# Side-chain swaps in a nanobody against Sm D2

The site on small nuclear ribonucleoprotein Sm D2, from Neoptera, posed a problem of mixed chemistry. Its strands exposed hydrophobic side chains among lysines, arginines and acidic residues, so a binder had to cover greasy surface while leaving charged groups paired or solvated.

Target sequence: MALTKPKSEMSSEELQAREEEEFNTGPLSVLTHSVKNNTQVLINCRNNKKLLGRVKAFDRHCNMVLENVKEMWTEEPRPGKGKKKSKPVNKDRFIPKMFLRGDSVVLVVRNPINPSSK

Starting nanobody: QVQLVETGGGLVQAGGSLRLSCAASGRTSGIVAMAWFRQAPGTEREFVALIFGNIDAEYADSVKGRFVISRDNDKNMAYLQMNSLKSEDTAIYYCGAKTDGYIDDYARPSEYDYWGQGTQVTVSS

Backbone model:
């Protein structure tokens, strides 16, 4: 793997080829797989929300367009009057299509569970 | 705050082409989507096209295949290339911007946080 030629020394064809190789084999390959195979990924975000959805498009900075997204989070019981024993509440909502900034992404994983054919 | 300014409107013959530009200024790094809407007299503002970031686009069925939305990565600009124009395309065209992470219904004007003043497009037959 030809890893580290400075980008300032590359032709536009070399930059495109390197970018393609990085998307297919590098840490963003999970996003490439989702786009190519229309499969879900699970995304942990910095605001403690999780997103389960399909990647329609992405770039090298991990900016992405997601479709059919289940946004999931947990709300802690409000500390204060009368609620010290309440358990956290799991919440979710459906988002048909969204743009996610790459700087909001902590971790992206393939959905390890088979599609719900059951 | 974000300010949007449309340019490029004008008079054009049916079948012709026109390119609209939308310049964004202010706190533009938070913009996640830019869109074009249009409004003819006596109608409500109608969705035309949307681009998420600079990587994906959606179009109204009435313009699909004739209009192309794009965005310049470095210049805070969005463009609408309008080809094969028809008299029905006559309207004031407005640029809108969204500054948070998602849109529930991209065809709804209330989803967008900022608007330009609009630019007139007139298609003569």
């Amino acid at each position: 793997m030809a890893l580290t030629k400075p980008k300032s020394e590359m032709s536009s064809e070399e930059l495109q080829a390197r970018e393609e190789e990085e998307f297919n084999t590098g840490p963003l390959s999970v996003l490439t797989h989702s786009v190519k195979n229309n499969t879900q990924v699970l995304i942990n975000c910095r605001n403690n929300k999780k997103l389960l959805g399909r990647v329609k498009a992405f770039d090298r900075h991990c900016n992405m367009v997601l479709e059919n997204v289940k946004e999931m989070w947990t709300e802690e019981p409000r500390p204060g009057k009368g609620k010290k024993k309440s358990k956290p509440v799991n919440k979710d909502r459906f988002i048909p299509k969204m743009f996610l900034r790459g700087d909001s992404v902590v971790l992206v994983v393939r959905n390890p569970i088979n599609p719900s054919s059951k | 705050q974000v300010q949007l300014v449309e340019t490029g409107g004008g008079l054009v013959q049916a079948g012709g082409s026109l390119r609209l530009s939308c310049a964004a200024s202010g706190r533009t790094s938070g913009i996640v989507a830019m869109a074009w809407f249009r409004q003819a007299p006596g109608t409500e503002r109608e969705f035309v096209a949307l681009i998420f970031g600079n990587i994906d686009a959606e179009y109204a069925d009435s313009v699909k295949g004739r209009f192309v939305i794009s965005r310049d990565n470095d210049k805070n600009m969005a463009y609408l290339q309008m080809n094969s124009l028809k008299s029905e395309d006559t309207a004031i065209y407005y640029c809108g911007a969204k500054t948070d992470g998602y849109i529930d219904d991209y065809a709804r004007p209330s989803e967008y946080d900022y608007w330009g003043q609009g630019t007139q497009v007139t298609v003569s037959s």

All structures and outcomes here were computed, and none was confirmed by experiment. Numbering runs sequentially along each chain, without an antibody scheme. Each design was built on and compared with the parent, the best design up to that point.

## Glu58 to Pro

In the binder's CDR2, Glu58 formed salt bridges with target Lys56 and Lys97 and lay near the like-charged target Glu67. The swap to Pro was predicted to reduce binding greatly. No reliable pose emerged. Proline removed the charge and restricted the backbone, and either could have been responsible.

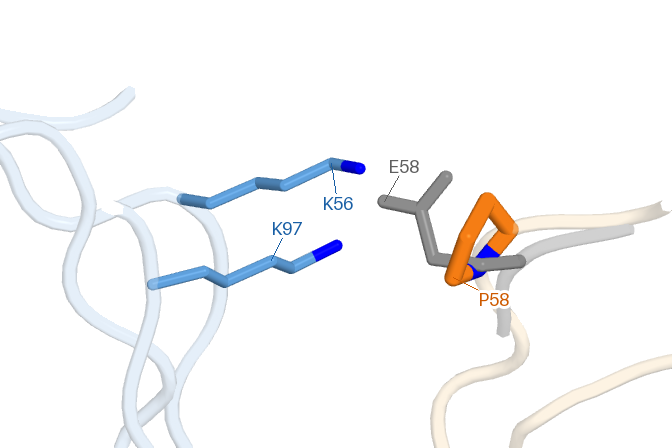
Glu58 to Pro is overlaid on the parent's pose, with the old side chain gray, the new one orange, and target Lys56 and Lys97 blue. The close-ups each come from a single predicted structure, whose polar contacts are dashed; only those that persist from model to model count as bonds in the text.

## Asp56 to Glu

Binder Asp56, also in CDR2, paired with the same two lysines and touched target Val65. The Glu variant, modelled with the target, seemed no different as a binder. It kept both salt bridges and reached target Phe99, while neighbouring contacts were traded, apparently evenly.

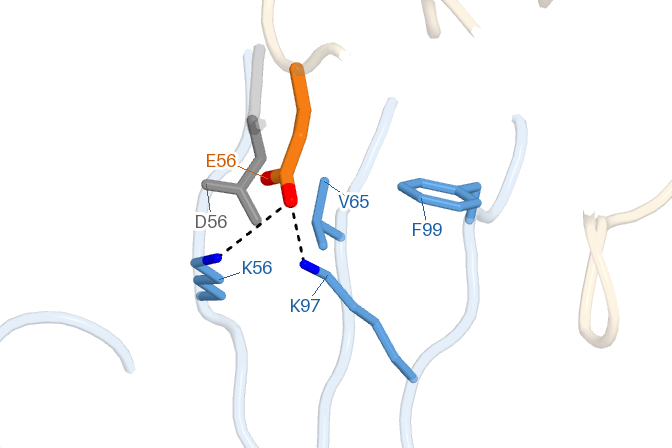
Asp56 to Glu is shown with target Lys56, Val65, Lys97 and Phe99.

## Gly53 to Thr

Gly53 in CDR2 only grazed target Phe99. The predicted outcome for Thr, compared with the parent, was a wash. Threonine met target Asn63 and the pose shifted, with new contacts seemingly offsetting those lost.

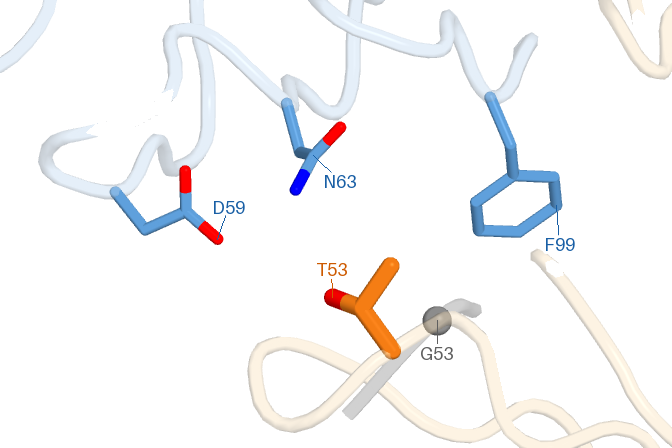
Gly53 to Thr is shown with target Asp59, Asn63 and Phe99.

## Ile55 to Leu and Glu58 to Gln

Binder Ile55 lay against target Ala57, Phe58, Met64, Val65 and Phe99, while binder Glu58 paired with the lysines. For Leu and Gln together, the prediction was reduced binding. The complex could not be placed with confidence. Altered branching or lost charge might have mattered, but neither was tested alone.

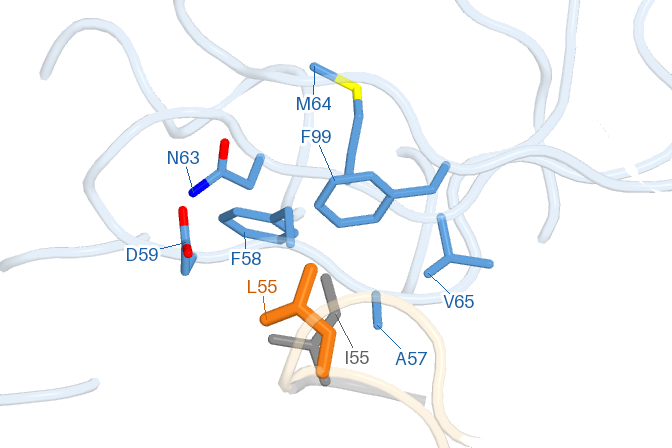
Ile55 to Leu is shown with target Ala57, Phe58, Met64, Val65 and Phe99.

## Ile55 to Pro

This design changed only binder Ile55, on that same hydrophobic patch. Once modelled, the Pro variant appeared a far weaker binder. It gave no dependable pose, though proline plausibly covered less surface or distorted CDR2.

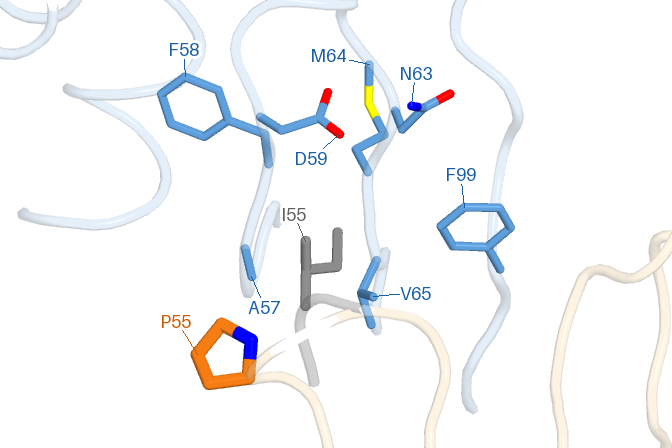
Ile55 to Pro is overlaid on the parent's pose beside target Phe58, Met64 and Val65.

## Tyr102 to Phe

In CDR3, Tyr102 hydrogen-bonded to target Arg93 and rested against target Ile95 and Met98. The computed result for Phe was level with the parent. The ring kept its packing without the hydrogen bond, suggesting that the hydroxyl added little in this pose.

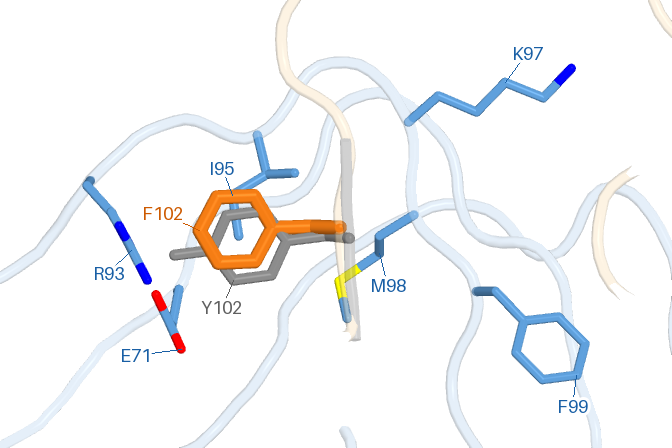
Tyr102 to Phe is shown with target Arg93, Ile95 and Met98.

## Gly53 to Pro and Asp56 to Asn

Binder Gly53 scarcely reached the target, whereas binder Asp56 bridged to target Lys56 and Lys97. Swapping them to Pro and Asn was predicted to cut binding sharply. The pose was too uncertain to interpret. Backbone strain from proline was plausible, but could not be separated from the effect of Asn.

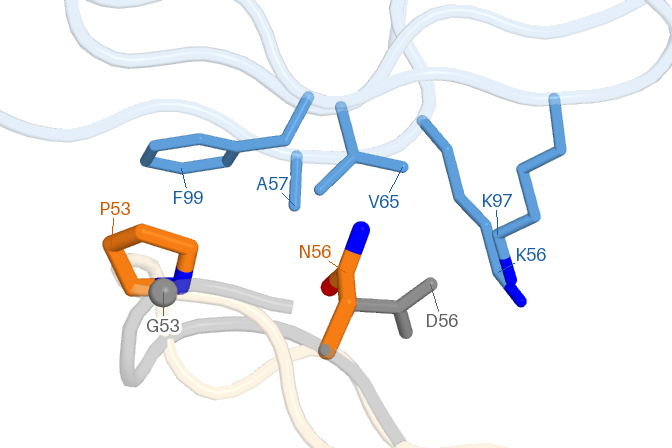
Gly53 to Pro and Asp56 to Asn are overlaid on the parent's pose near target Lys56, Lys97 and Phe99.

## Asp56 to Ser and Asp104 to Thr

Binder Asp56 held its salt bridges, while Asp104 in CDR3 only brushed target Arg93, Ile95 and Pro96. The modelled variant with Ser and Thr seemed a stronger binder, and it became the parent.

Binder Ser56 gave up the salt bridges, and binder Thr104 settled against target Ile95 and Met98. In a shifted pose, binder Leu50 met target Phe99, binder Phe52 met target Asn63, and the backbone hydrogen bond to target Arg101 passed from binder Ser29 to Gly30. Threonine may have suited its hydrophobic neighbours better than a carboxylate, although the gain belonged to the pair.

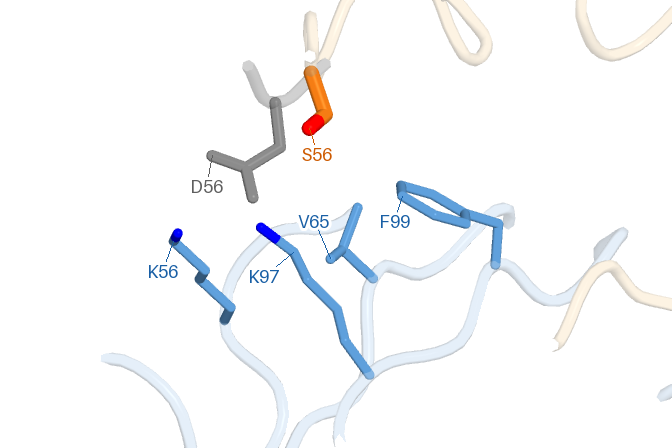
Asp56 to Ser is shown with target Lys56, Val65, Lys97 and Phe99.

## Ser29 to Gly and Ser56 to Leu

Ser29 in CDR1 skimmed target Arg101, and binder Ser56 made marginal contact with target Val65 and Phe99. Against the new parent, the predicted outcome for Gly and Leu was a loss. Leucine packed against both hydrophobic residues and glycine stayed peripheral, so the contacts did not explain it.

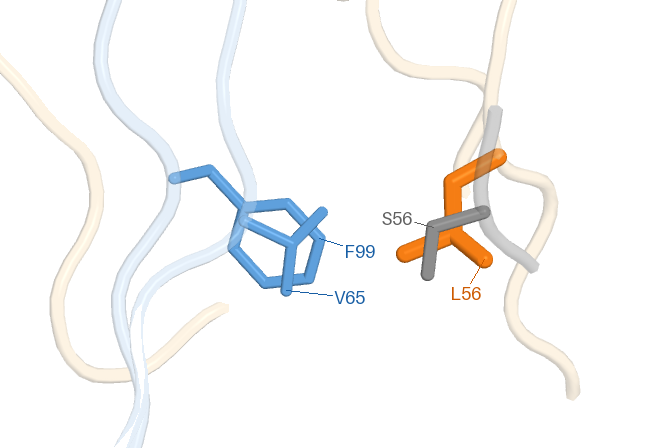
Ser56 to Leu is shown with target Val65 and Phe99.

## Phe52 to Trp

Phe52 in CDR2 sat among target Asn63, Met64, Val65, Phe99 and Leu100. The prediction for Trp was reduced binding. The indole kept target Val65 and Phe99 but exchanged the others for Lys97 and Met98. The pose moved, costing binder Gly30 its hydrogen bond and binder Leu50 its packing. The larger ring probably did not fit the same space.

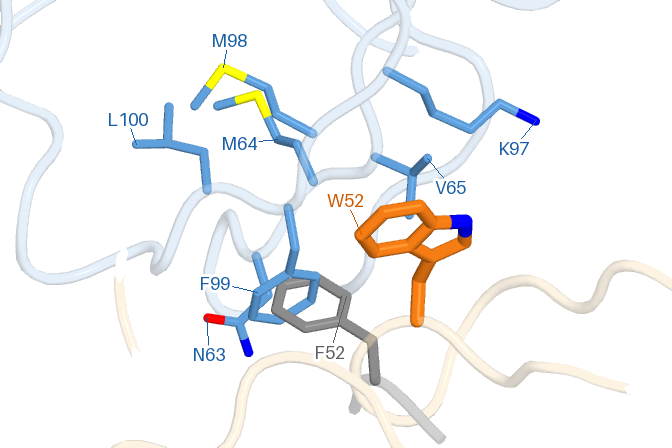
Phe52 to Trp is shown with target Asn63, Val65, Lys97, Met98 and Phe99.

## Val32 to Phe

Val32 in CDR1 touched target Asn63 and Arg101. Modelled in the complex, the Phe variant looked a stronger binder and was carried forward. Its ring lay against target Arg101, and binder Gly101 gained a backbone hydrogen bond to target Ser104. A broad aromatic face may have suited the arginine better than valine did.

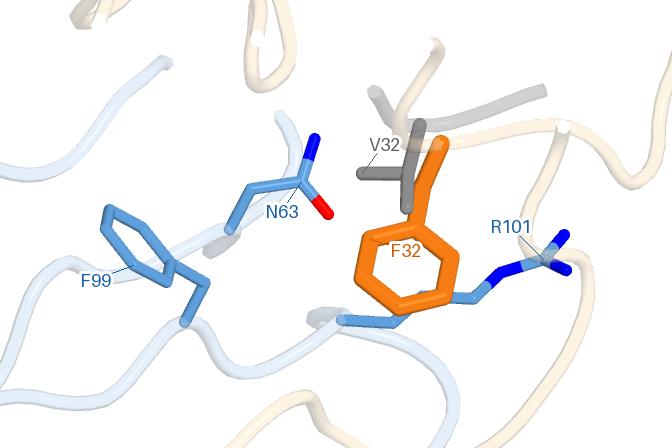
Val32 to Phe is shown with target Asn63, Phe99 and Arg101.

## Gly101 to Pro

The backbone of Gly101 in CDR3 hydrogen-bonded to target Ser104 and to the backbone of target Arg101. The computed outcome for Pro was a large loss against the parent. No trustworthy pose resulted. Proline, rigid and lacking an amide hydrogen, likely disrupted this pairing.

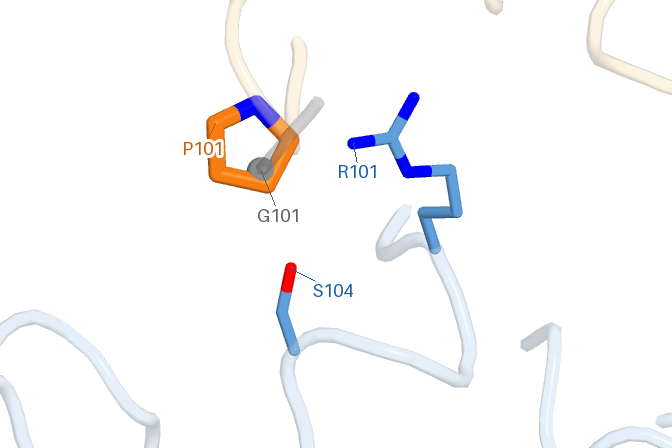
Gly101 to Pro is shown with target Arg101 and Ser104.

## Gly101 to Leu

Binder Gly101 made those bonds but offered no side chain. A swap to Leu was predicted to enhance binding, and this design became the parent. Leucine preserved both bonds and added packing against target Asn47, which probably accounted for the gain.

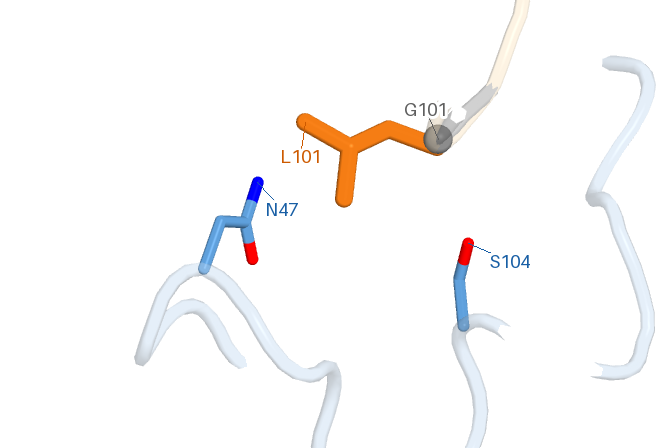
Gly101 to Leu is shown with target Asn47 and Ser104.

## Tyr102 to Gly and Ile103 to Leu

By now, binder Tyr102 hydrogen-bonded to target Asn47 and Glu71 and nestled against target Leu51, Met98 and Leu100. Binder Ile103 touched target Phe99 and paired with its backbone. The modelled variant with Gly and Leu seemed a much weaker binder. Leucine kept isoleucine's contacts while glycine made almost none, pointing to the missing ring, though the swaps were not separated.

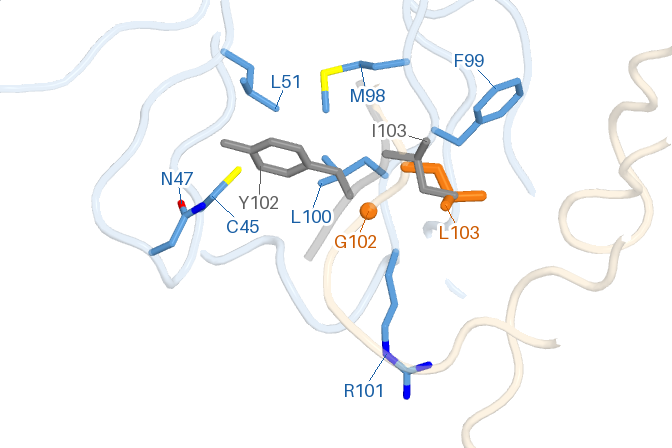
Tyr102 to Gly and Ile103 to Leu are shown with target Asn47, Leu51, Met98, Phe99 and Leu100.

## Phe32 to Asn

Binder Phe32 rested on target Arg101. Relative to the parent, the predicted result for Asn was a heavy loss. Asparagine still touched the arginine, but binder Phe52 lost contact with target Met64 and Val65. A small polar amide was probably a poor substitute for the ring's surface.

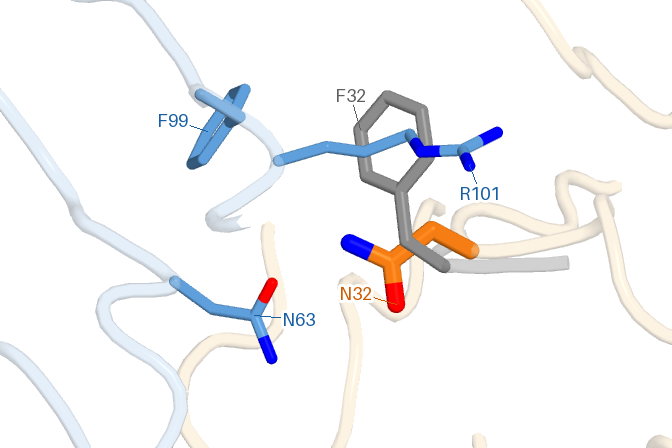
Phe32 to Asn is shown with target Asn63, Phe99 and Arg101.

## Tyr102 to Trp

Binder Tyr102 combined ring packing with hydrogen bonds to target Asn47 and Glu71. The prediction for Trp was weaker binding. The indole reached target Cys45 and Lys49 but made neither bond, so added bulk apparently did not repay the lost polar contacts.

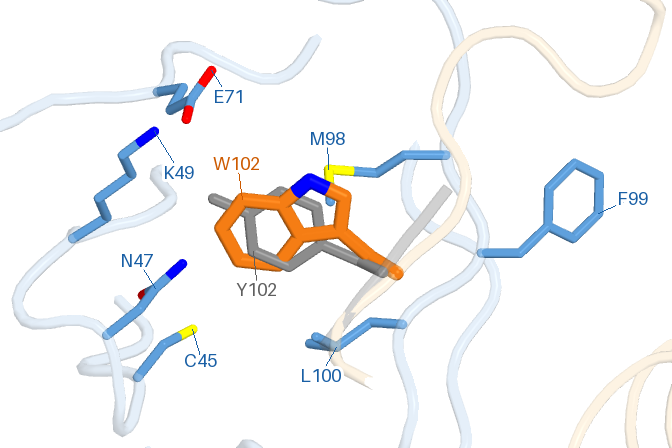
Tyr102 to Trp is shown with target Cys45, Asn47, Lys49 and Glu71.

## Ser29 to Thr and Leu101 to Ile

Binder Ser29 hardly met target Arg101, while binder Leu101 touched target Asn47 and held its backbone bonds. With Thr and Ile, the modelled design appeared a weaker binder. Threonine remained marginal. Isoleucine kept the other contacts but packed against target Ser104 without the hydrogen bond. Its β-branch may have disturbed the backbone, although neither swap was isolated.

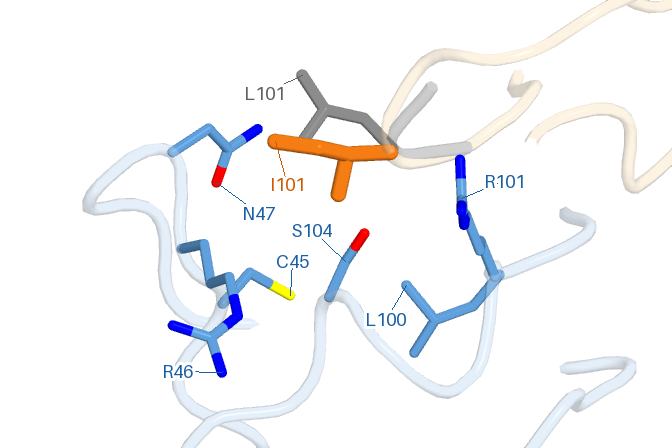
Leu101 to Ile is shown with target Asn47, Arg101 and Ser104.

## Phe32 to Tyr

This swap added a hydroxyl to the binder ring lying on target Arg101. The computed outcome, set against the parent, was a loss. Tyrosine touched the same arginine, so the contacts offered no explanation.

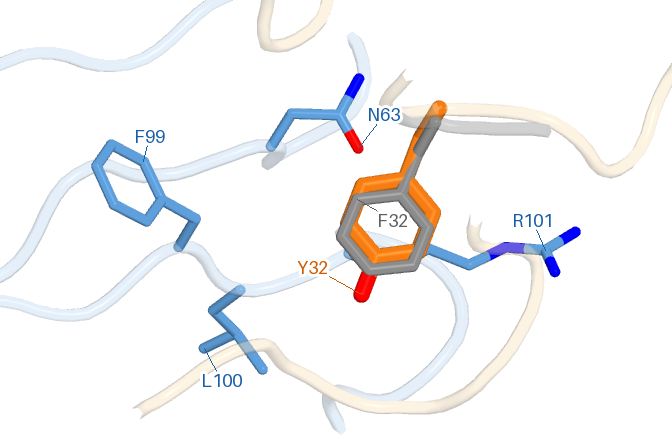
Phe32 to Tyr is shown with target Asn63, Phe99, Leu100 and Arg101.

## The resulting design and what the predictions favored

The best design carried Val32 to Phe, Asp56 to Ser, Gly101 to Leu and Asp104 to Thr. It was predicted to bind far better than the start, with a confidently modelled interface.

Final sequence: QVQLVETGGGLVQAGGSLRLSCAASGRTSGIFAMAWFRQAPGTEREFVALIFGNISAEYADSVKGRFVISRDNDKNMAYLQMNSLKSEDTAIYYCGAKTDLYITDYARPSEYDYWGQGTQVTVSS

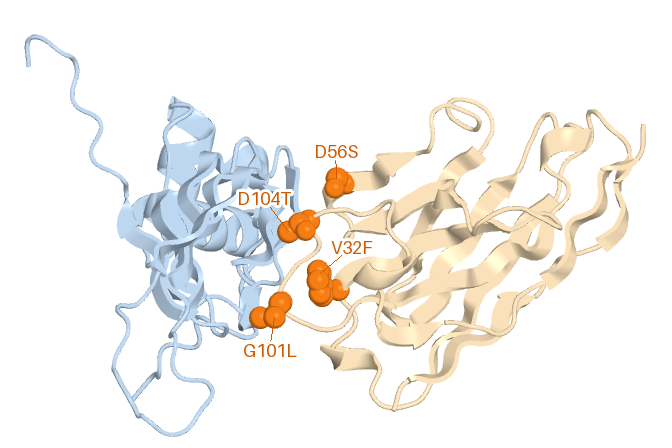
The final complex is shown with the target pale blue, the binder pale orange and the changed side chains as orange spheres.

The predictions favored a CDR3 whose positions 101 and 103 paired with the backbone of target Arg101 and Phe99. Along that stretch, they preferred Leu at binder position 101, against target Asn47, and Tyr at binder position 102, which supplied both packing and hydrogen bonds in the final pose.

Hydrophobic side chains carried much of the rest. Binder Leu50, Phe52, Ile103 and Tyr106 gathered around target Phe99, binder Ile55 lay on target Phe58, and a plain phenyl ring at binder position 32 covered target Arg101. Binder Glu58 retained a salt bridge to target Lys97, while neutral Ser56 and Thr104 on the binder were favored as a pair over the aspartates.

The predictions argued against proline in these binder loops, Trp at positions 52 and 102, and Asn or Tyr in place of Phe32. Larger side chains were favored where they offered nonpolar surface and left the existing hydrogen bonds intact.